The target is a hemerythrin domain-containing protein from Oceanirhabdus.

Target sequence: MNTANLKRQHDDIKIIIDKILKDMNKDIDENSMNIAKNINKLAGVLKIHLNSEDKYLYPNLLNHSDEIIRNKAKYYLEEMGSVSDSFSEFHKKYNIGSKIRESKNSFKTECKDTLRVVLNRINKEDSDLYLLIK

Starting minibinder sequence: MSEETLKKLRALKKALKALYKSLLEKAESEEELEEYSSAAAGAMASKFADFTQAVPPEEMLELADVAEEEFKDIDDEVDEMFKEIKKALQ

Predicted structure:
């Protein structure tokens, strides 16, 4: 099974996350619309990525001959729902520049926490699961 | 990727741009424009995700790369629409 396309999607997600984090550390009032734009873009790219994994990757891994791979796939699949839900709530809250400007301190905390969860999952897939099925 | 899927993807892109434009044109203030822009972006993401569910499994691994190429200019086009409508509201 070739995971190269999925890894490229991970790289795209990381690029968008980096843009959001950089703008958040600048003048939020001046950059709030660009931050919201990139949050909306991330929502789309992340949803496509999770659908790709749900439709193609994880069904194959759950039927893999290696029990270690099957067990890891079960773990990551369960976590996927939690990560998806967490990001969806963050997205609804901060998908417009005015919402970000109105709650800057909450936004900084929630953005860092939410994006860290997404990054942690991607890094675990790249450094663990994807290496085992190459 | 089959030409049938690629044709559907291009038709989807065209429909999504039209949807975005029609929603933003209803805005009567900068606040409404931001709200409608966010709603349109969400609708576009949802419709694209629905499209990916209809893609044959054997084409799924290529889809992200092909869609990235087909949609690479959509962010700039959407940004231009937003700026034009924002200017007209001022």
């Amino acid at each position: 099974m070739n995971t190269a396309n999925l890894k490229r999607q991970h790289d795209d997600i990381k690029i968008i996350i980096d843009k959001i984090l950089k703008d958040m550390n600048k003048d939020i009032d001046e950059n709030s619309m660009n931050i919201a734009k990139n949050i909306n873009k991330l929502a789309g790219v992340l949803k496509i990525h999770l659908n790709s994994e749900d439709k193609y990757l994880y069904p194959n891994l759950l039927n893999h001959s290696d029990e270690i791979i099957r067990n890891k796939a079960k773990y990551y699949l369960e976590e996927m729902g939690s990560v998806s839900d967490s990001f969806s709530e963050f997205h609804k809250k901060y998908n417009i520049g005015s919402k970000i400007r109105e709650s800057k301190n909450s936004f900084k905390t929630e953005c860092k926490d939410t994006l860290r969860v997404v990054l942690n999952r991607i890094n675990k897939e790249d450094s663990d699961l994807y290496l085992l099925i190459k | 990727m089959s030409e049938e899927t690629l044709k559907k993807l291009r038709a989807l892109k065209k429909a999504l741009k039209a949807l975005y434009k029609s929603l933003l044109e209803k805005a009567e203030s900068e606040e409404e424009l931001e709200e409608y822009s966010s709603a349109a972006a969400g609708a576009m993401a949802s419709k694209f995700a629905d499209f990916t569910q209809a893609v044959p499994p054997e084409e799924m691994l290529e889809l992200a790369d092909v869609a990235e190429e087909e949609f690479k200019d959509i962010d700039d086009e959407v940004d231009e629409m937003f700026k034009e409508i924002k200017k007209a509201l001022q």

All structures and outcomes described here come from computational predictions of the binding interface, and none has been measured.

The starting design is the first reference, and its Gln53, on helix 2, makes a backbone hydrogen bond to target Lys55. Should Q53R be avoided?

Yes, predicted binding drops. The variant has no reliable placement on the target, so its contacts cannot explain the loss. One possibility is that arginine brings a positive charge too near target Lys47 and Lys55.

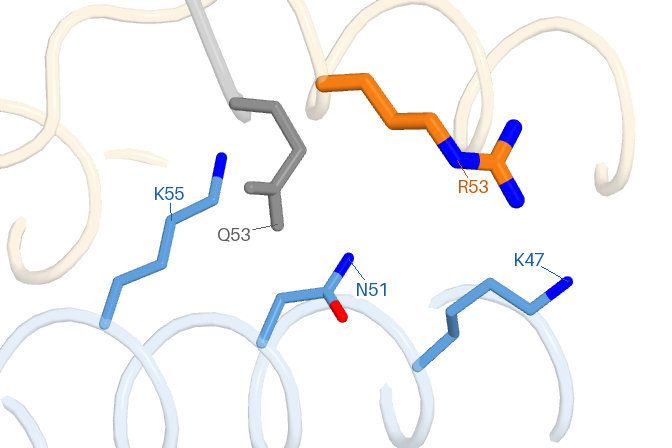
Q53R is shown with the old side chain in gray, the new one in orange, and target Lys47, Asn51 and Lys55 in blue. Here and below, any dashes link polar atoms that lie close in one sampled model; the description keeps to bonds found in a majority of the models.

On helix 3, binder Phe82 rests against target Met33. Would the F82A variant bind more weakly than the reference, or more strongly?

Probably neither; the predictions are roughly equal, and the reference stays. Alanine makes no lasting contact with the target, which suggests that the ring's contact with Met33 contributes little.

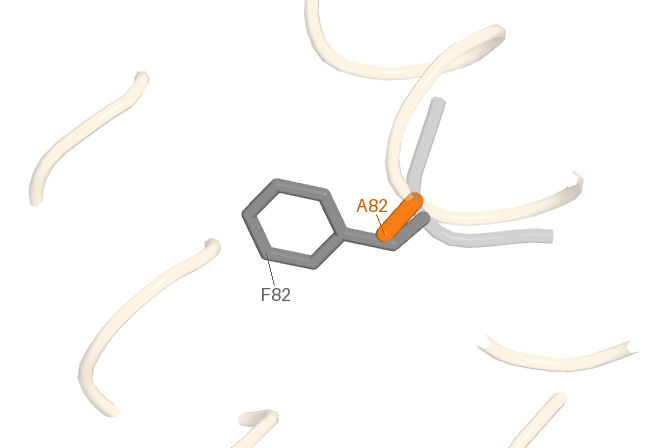
F82A is shown with the old binder laid onto the new pose and no target residue near enough to draw.

In S29T+A39L+A45S+M60I, only Met60 among the original residues has a steady contact, with target Ser52. Would ordering this variant give a better binder than the reference?

Yes, it is predicted to be better, and it becomes the reference. On helix 2, Leu39 meets target Ile96 and Ser45 hydrogen-bonds to the backbone of target Asn40. On helix 3, Ile60 lies against target Asn51, Ser52 and Lys55, while Thr29, in a loop, finds no steady partner. The added packing and hydrogen bonding plausibly help, but no single replacement can be credited.

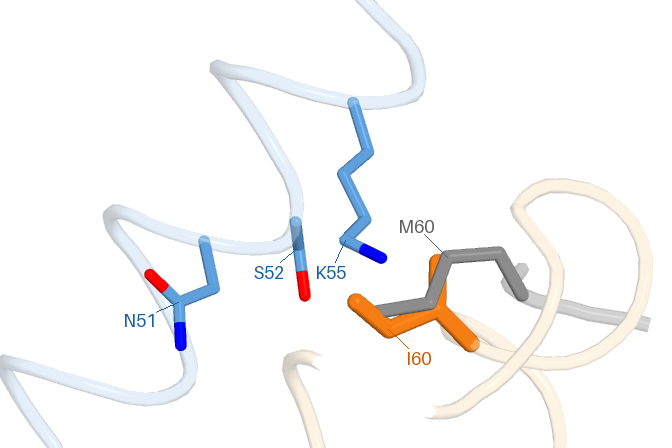
M60I is shown with target Asn51, Ser52 and Lys55.

Binder Thr52, on helix 2, now touches target Ile48 and hydrogen-bonds to Asn51. Should T52R be avoided?

Yes, modelled binding drops sharply, and no dependable complex emerges. Threonine offers a methyl group and a hydroxyl in a small space, a likely match for these neighbors that a long, charged arginine cannot reproduce.

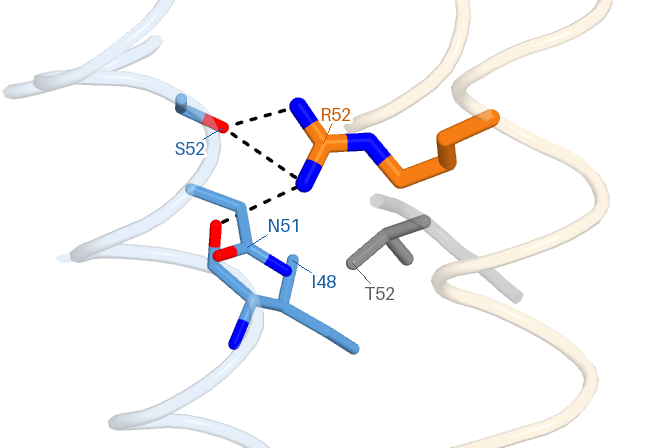
T52R is shown with target Ile48, Asn51 and Ser52.

Binder Leu61, on helix 3, nestles among target Asn5, Leu6 and Tyr56 and makes a backbone hydrogen bond to Asn5. Would L61G weaken binding or strengthen it?

It is expected to weaken binding greatly, and the binder's position becomes uncertain. Glycine removes the hydrophobic side chain and also tends to loosen helices, so both the packing and its support may suffer.

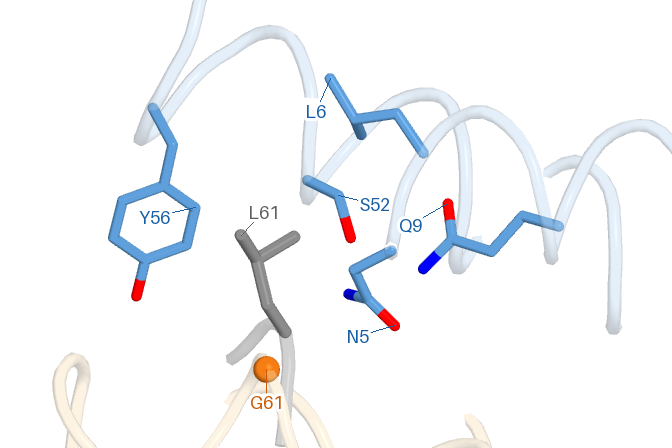
L61G is shown with target Asn5, Leu6, Gln9, Ser52 and Tyr56.

Binder Ala41 grazes target Asn40, Ile60 contacts target Asn51, Ser52 and Lys55, Asp79 forms a salt bridge with target Lys37, and Phe82 meets target Met33. Would ordering A41I+I60Y+D79Q+F82K give a better binder?

No, the prediction is a worse binder, with no trustworthy bound arrangement. Glutamine cannot keep the salt bridge, and tyrosine may be too bulky at position 60, but this trial cannot separate the effects of the replacements.

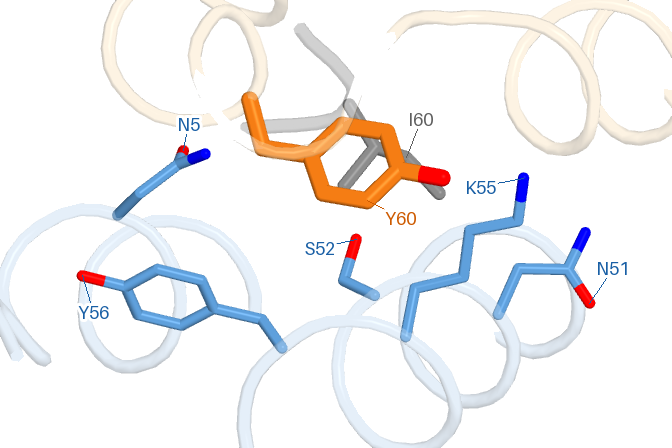
I60Y is shown with target Asn5, Asn51, Ser52, Lys55 and Tyr56.

Binder Gly42 and Ala64 lightly brush target Asn40 and Gln9, respectively, while binder Phe48 and Ala49 lie against target Ile48 and Lys47. Should G42F+F48W+A49I+A64F be avoided?

Yes, computed binding falls steeply, and the variant cannot be placed with any certainty. Every replacement enlarges a side chain facing the target, so crowding is a reasonable guess, although its source is unknown.

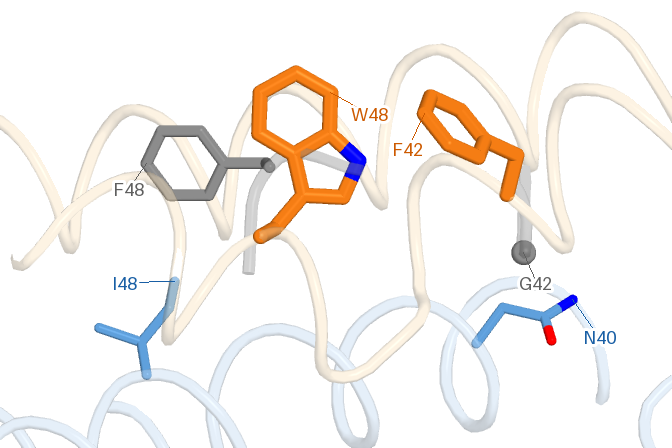
G42F and F48W are shown with target Asn40 and Ile48, with the variant laid onto the earlier design's pose.

Binder Glu68, on helix 3, sits near target Asp12, which is also negatively charged. Would the E68K variant bind more weakly than the reference, or more strongly?

More strongly, according to the prediction, and it becomes the reference. Lys68 forms a salt bridge with Asp12. Because this replacement is made alone, the gain belongs to it, probably through turning repulsion into attraction.

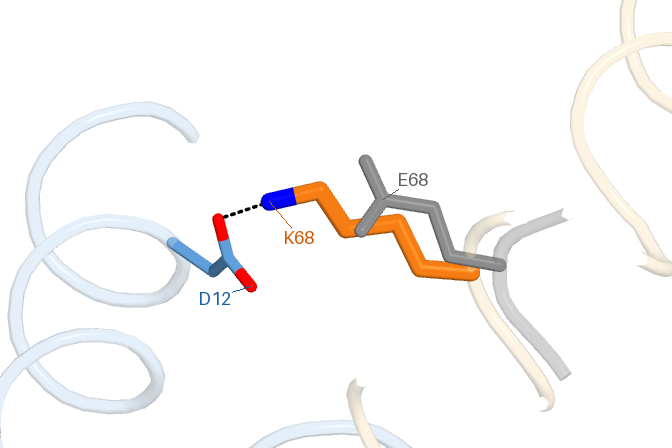
E68K is shown with target Asp12.

Binder Glu34, on helix 2, leans on target Met33 and forms a salt bridge with Arg101. Would ordering E34V give a better binder?

No, it is expected to be worse. Val34 still touches Met33 but cannot pair with the arginine. Binder Glu35 takes up that salt bridge and hydrogen-bonds to the backbone of target Ser98, while binder Thr52 gains a backbone hydrogen bond to target Lys55 and binder Phe82 leaves Met33. The new contacts apparently do not make up for losing the glutamate.

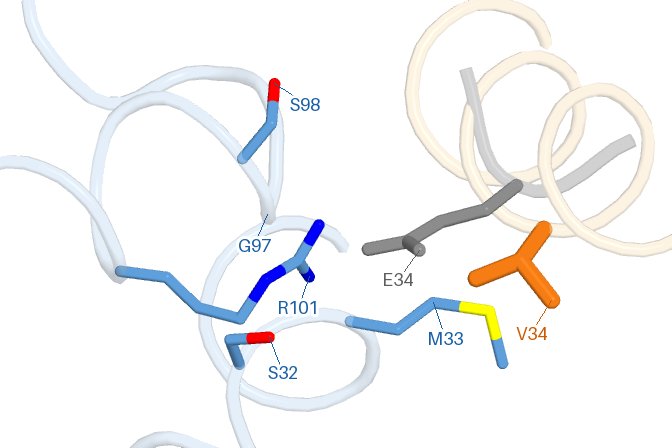
E34V is shown with target Ser32, Met33, Gly97, Ser98 and Arg101.

Binder Gly42 only skims target Asn40, whereas Leu61 is settled against target Asn5, Leu6 and Tyr56. Should G42S+L61Y be avoided?

Not necessarily; it is predicted to be neutral, and the reference is unchanged. Ser42 hydrogen-bonds to target Asn95, and Tyr61 keeps the leucine's contacts while adding a hydrogen bond to the backbone of target Asn2. Binder Thr52 and Ile60 gain backbone hydrogen bonds, though Ile60 stops touching target Lys55. New hydrogen bonds may bring little because polar groups must give up water to form them.

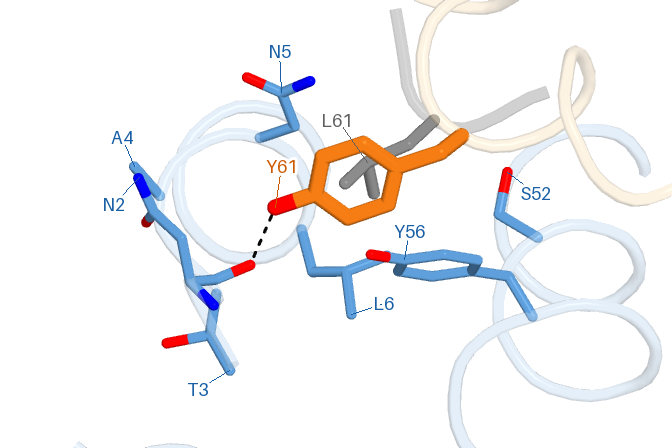
L61Y is shown with target residues including Asn2, Asn5, Leu6, Ser52 and Tyr56.

Binder Glu34 engages target Met33 and Arg101, Leu39 touches target Ile96, Ala49 touches target Lys47, and Lys68 pairs with target Asp12. Would E34T+L39N+A49V+K68E make binding weaker or stronger?

Much weaker, by the prediction, which yields no credible bound structure. The set removes the charges behind the salt bridges to Arg101 and Asp12, returns an acid to position 68 and makes a hydrophobic contact polar. The loss agrees with the earlier trials at positions 34 and 68, but each replacement's share is unknown.

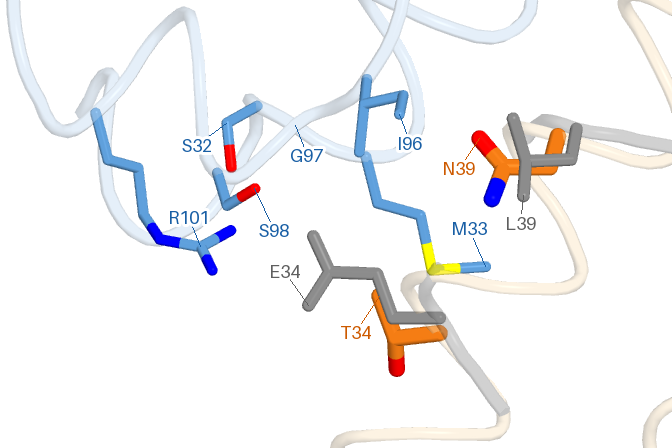
E34T and L39N are shown on the earlier design's pose, with target residues including Met33, Ile96 and Arg101.

Binder Ala41 now rests on target Asn40, and Leu61 retains its contacts with target Asn5, Leu6 and Tyr56. Would ordering A41V+L61F give a better binder?

Yes, modelled binding improves, and this variant is carried forward as the reference. Val41 reaches target Lys37 as well as Asn40. Phe61 loses the backbone hydrogen bond to Asn5 but extends the packing to target Ser52.

Elsewhere, binder Asp50 gains a salt bridge with target Lys47, Gln53 meets target Asn51, and Pro57 makes a backbone hydrogen bond to target Tyr56, while binder Thr52 and Ile60 give up some contacts. Somewhat larger hydrophobic side chains may fill the interface better, though neither replacement is tested alone.

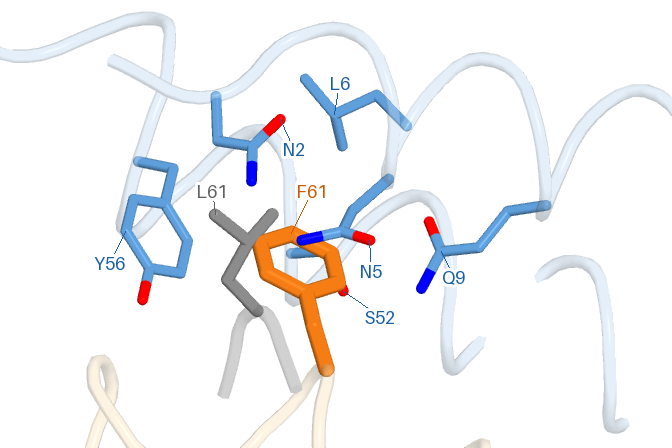
L61F is shown with target Asn2, Asn5, Leu6, Gln9, Ser52 and Tyr56.

Binder Val55, in the loop between helices 2 and 3, makes a backbone hydrogen bond to target Lys55, and Phe82 still touches target Met33. Should V55L+F82L be avoided?

Not necessarily; computed binding is about the same, so the reference stands. Each leucine keeps its predecessor's contact, although binder Pro57, Glu58 and Ile60 lose theirs with target Tyr56. The tolerance is plausible, since position 55 interacts through its backbone and position 82 also accepts alanine.

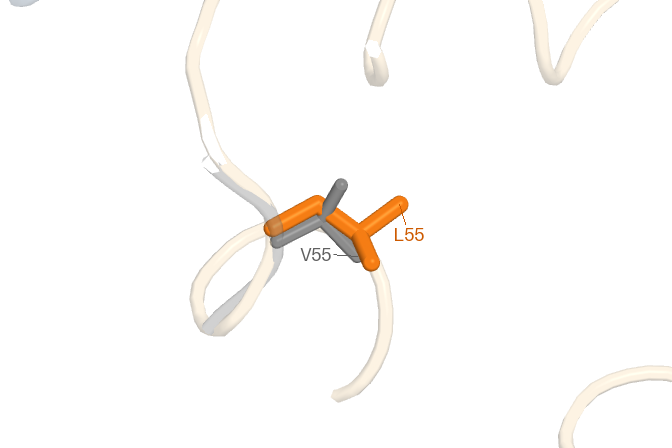
V55L is shown with no target residue near enough to draw.

Binder Glu34 continues to touch target Met33 and pair with Arg101. Would the E34Y variant bind more weakly than the reference, or more strongly?

Far more weakly, the prediction says. Tyr34 keeps the Met33 contact but not the salt bridge. Binder Val41 shifts from target Asn40 to Lys41, and binder Pro57 and Glu58 lose their backbone hydrogen bonds to target Tyr56, while binder Glu35 gains a hydrogen bond to target Ser98. Valine and tyrosine both touch Met33 yet fare worse, which points to the negative charge as the valuable feature at position 34.

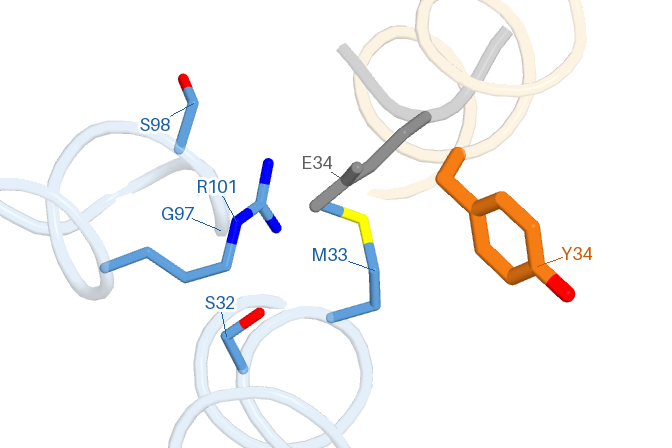
E34Y is shown with target Ser32, Met33, Gly97, Ser98 and Arg101.

Binder Lys8, on helix 1, has no consistent contact with the target. Would ordering K8Q give a better binder?

No, an equivalent binder is predicted, and the replacement is not kept. Gln8 has no target partner either, which probably explains the indifference. Binder Glu58 loses its backbone hydrogen bond to target Tyr56 at no evident cost.

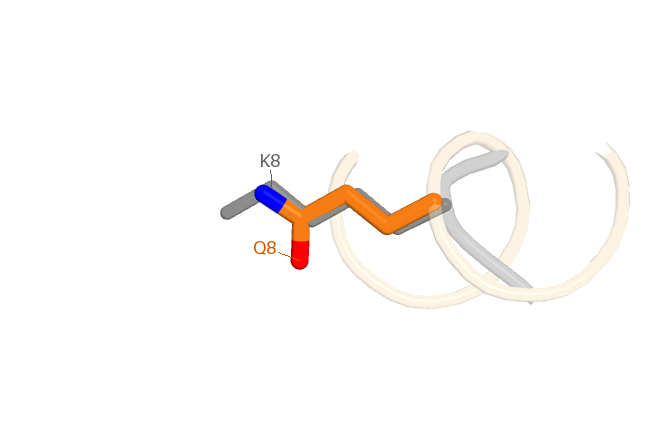
K8Q is shown with no target residue close enough to include.

Binder Ser37, on helix 2, makes only glancing contact with target Met33. Should S37F be avoided?

No, it boosts predicted binding and gives the new reference. Phe37 lies against target Met33 and Lys37, where methionine and the hydrocarbon stem of lysine likely offer a good surface for a ring. Binder Gln53 gains a hydrogen bond to target Asn51 and Phe61 reaches target Gln9, while binder Leu39 parts from target Ile96.

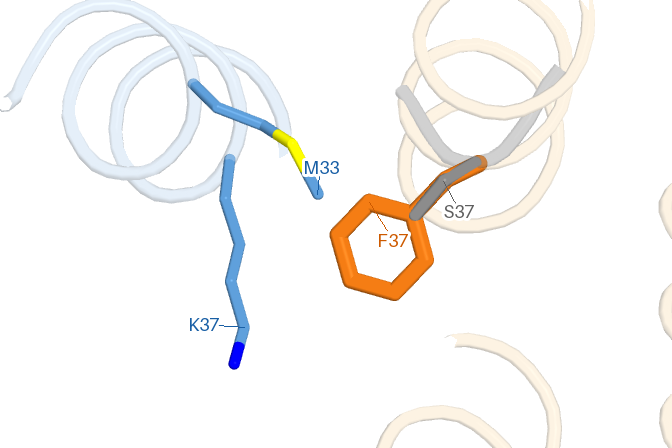
S37F is shown with target Met33 and Lys37.

The best design overall carries S29T+S37F+A39L+A41V+A45S+M60I+L61F+E68K. It is predicted to bind far better than the starting design, and its interface is modelled with confidence.

Final sequence: MSEETLKKLRALKKALKALYKSLLEKAETEEELEEYFSLAVGAMSSKFADFTQAVPPEEIFELADVAKEEFKDIDDEVDEMFKEIKKALQ

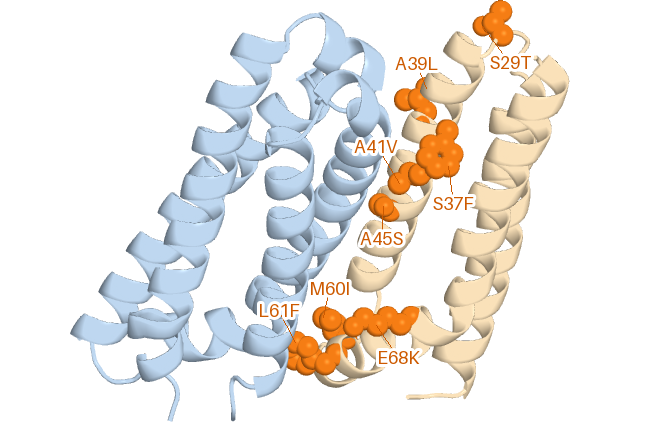
The whole final complex is shown with the target in pale blue, the binder in pale orange, and side chains that differ from the start as orange spheres.

Against this target, the predictions favor close hydrophobic packing along binder helices 2 and 3. That means phenylalanine at 37 against target Met33 and Lys37, and a large side chain at 61 among target Asn5, Leu6 and Tyr56, with Phe61 and Val41 favored as a pair. Binder Phe48, Ala49 and Thr52 cover target Ile48, while Gln53, Ile60 and the backbone of Val55 engage the target from Asn51 to Lys55.

They also favor complementary charges, most clearly glutamate at 34 opposite target Arg101. Lysine at 68 is preferred to glutamate near target Asp12, although that salt bridge is not among the final design's contacts. Binder Asp50, Asp65 and Asp79 pair with target Lys47, Arg8 and Lys37, respectively, but none is tested alone.

Binder positions 8, 55 and 82 tolerate the replacements tried. The predictions argue against arginine at 52 or 53, glycine at 61, valine or tyrosine at 34, and adding bulk at 42, 48, 49 and 64 all at once.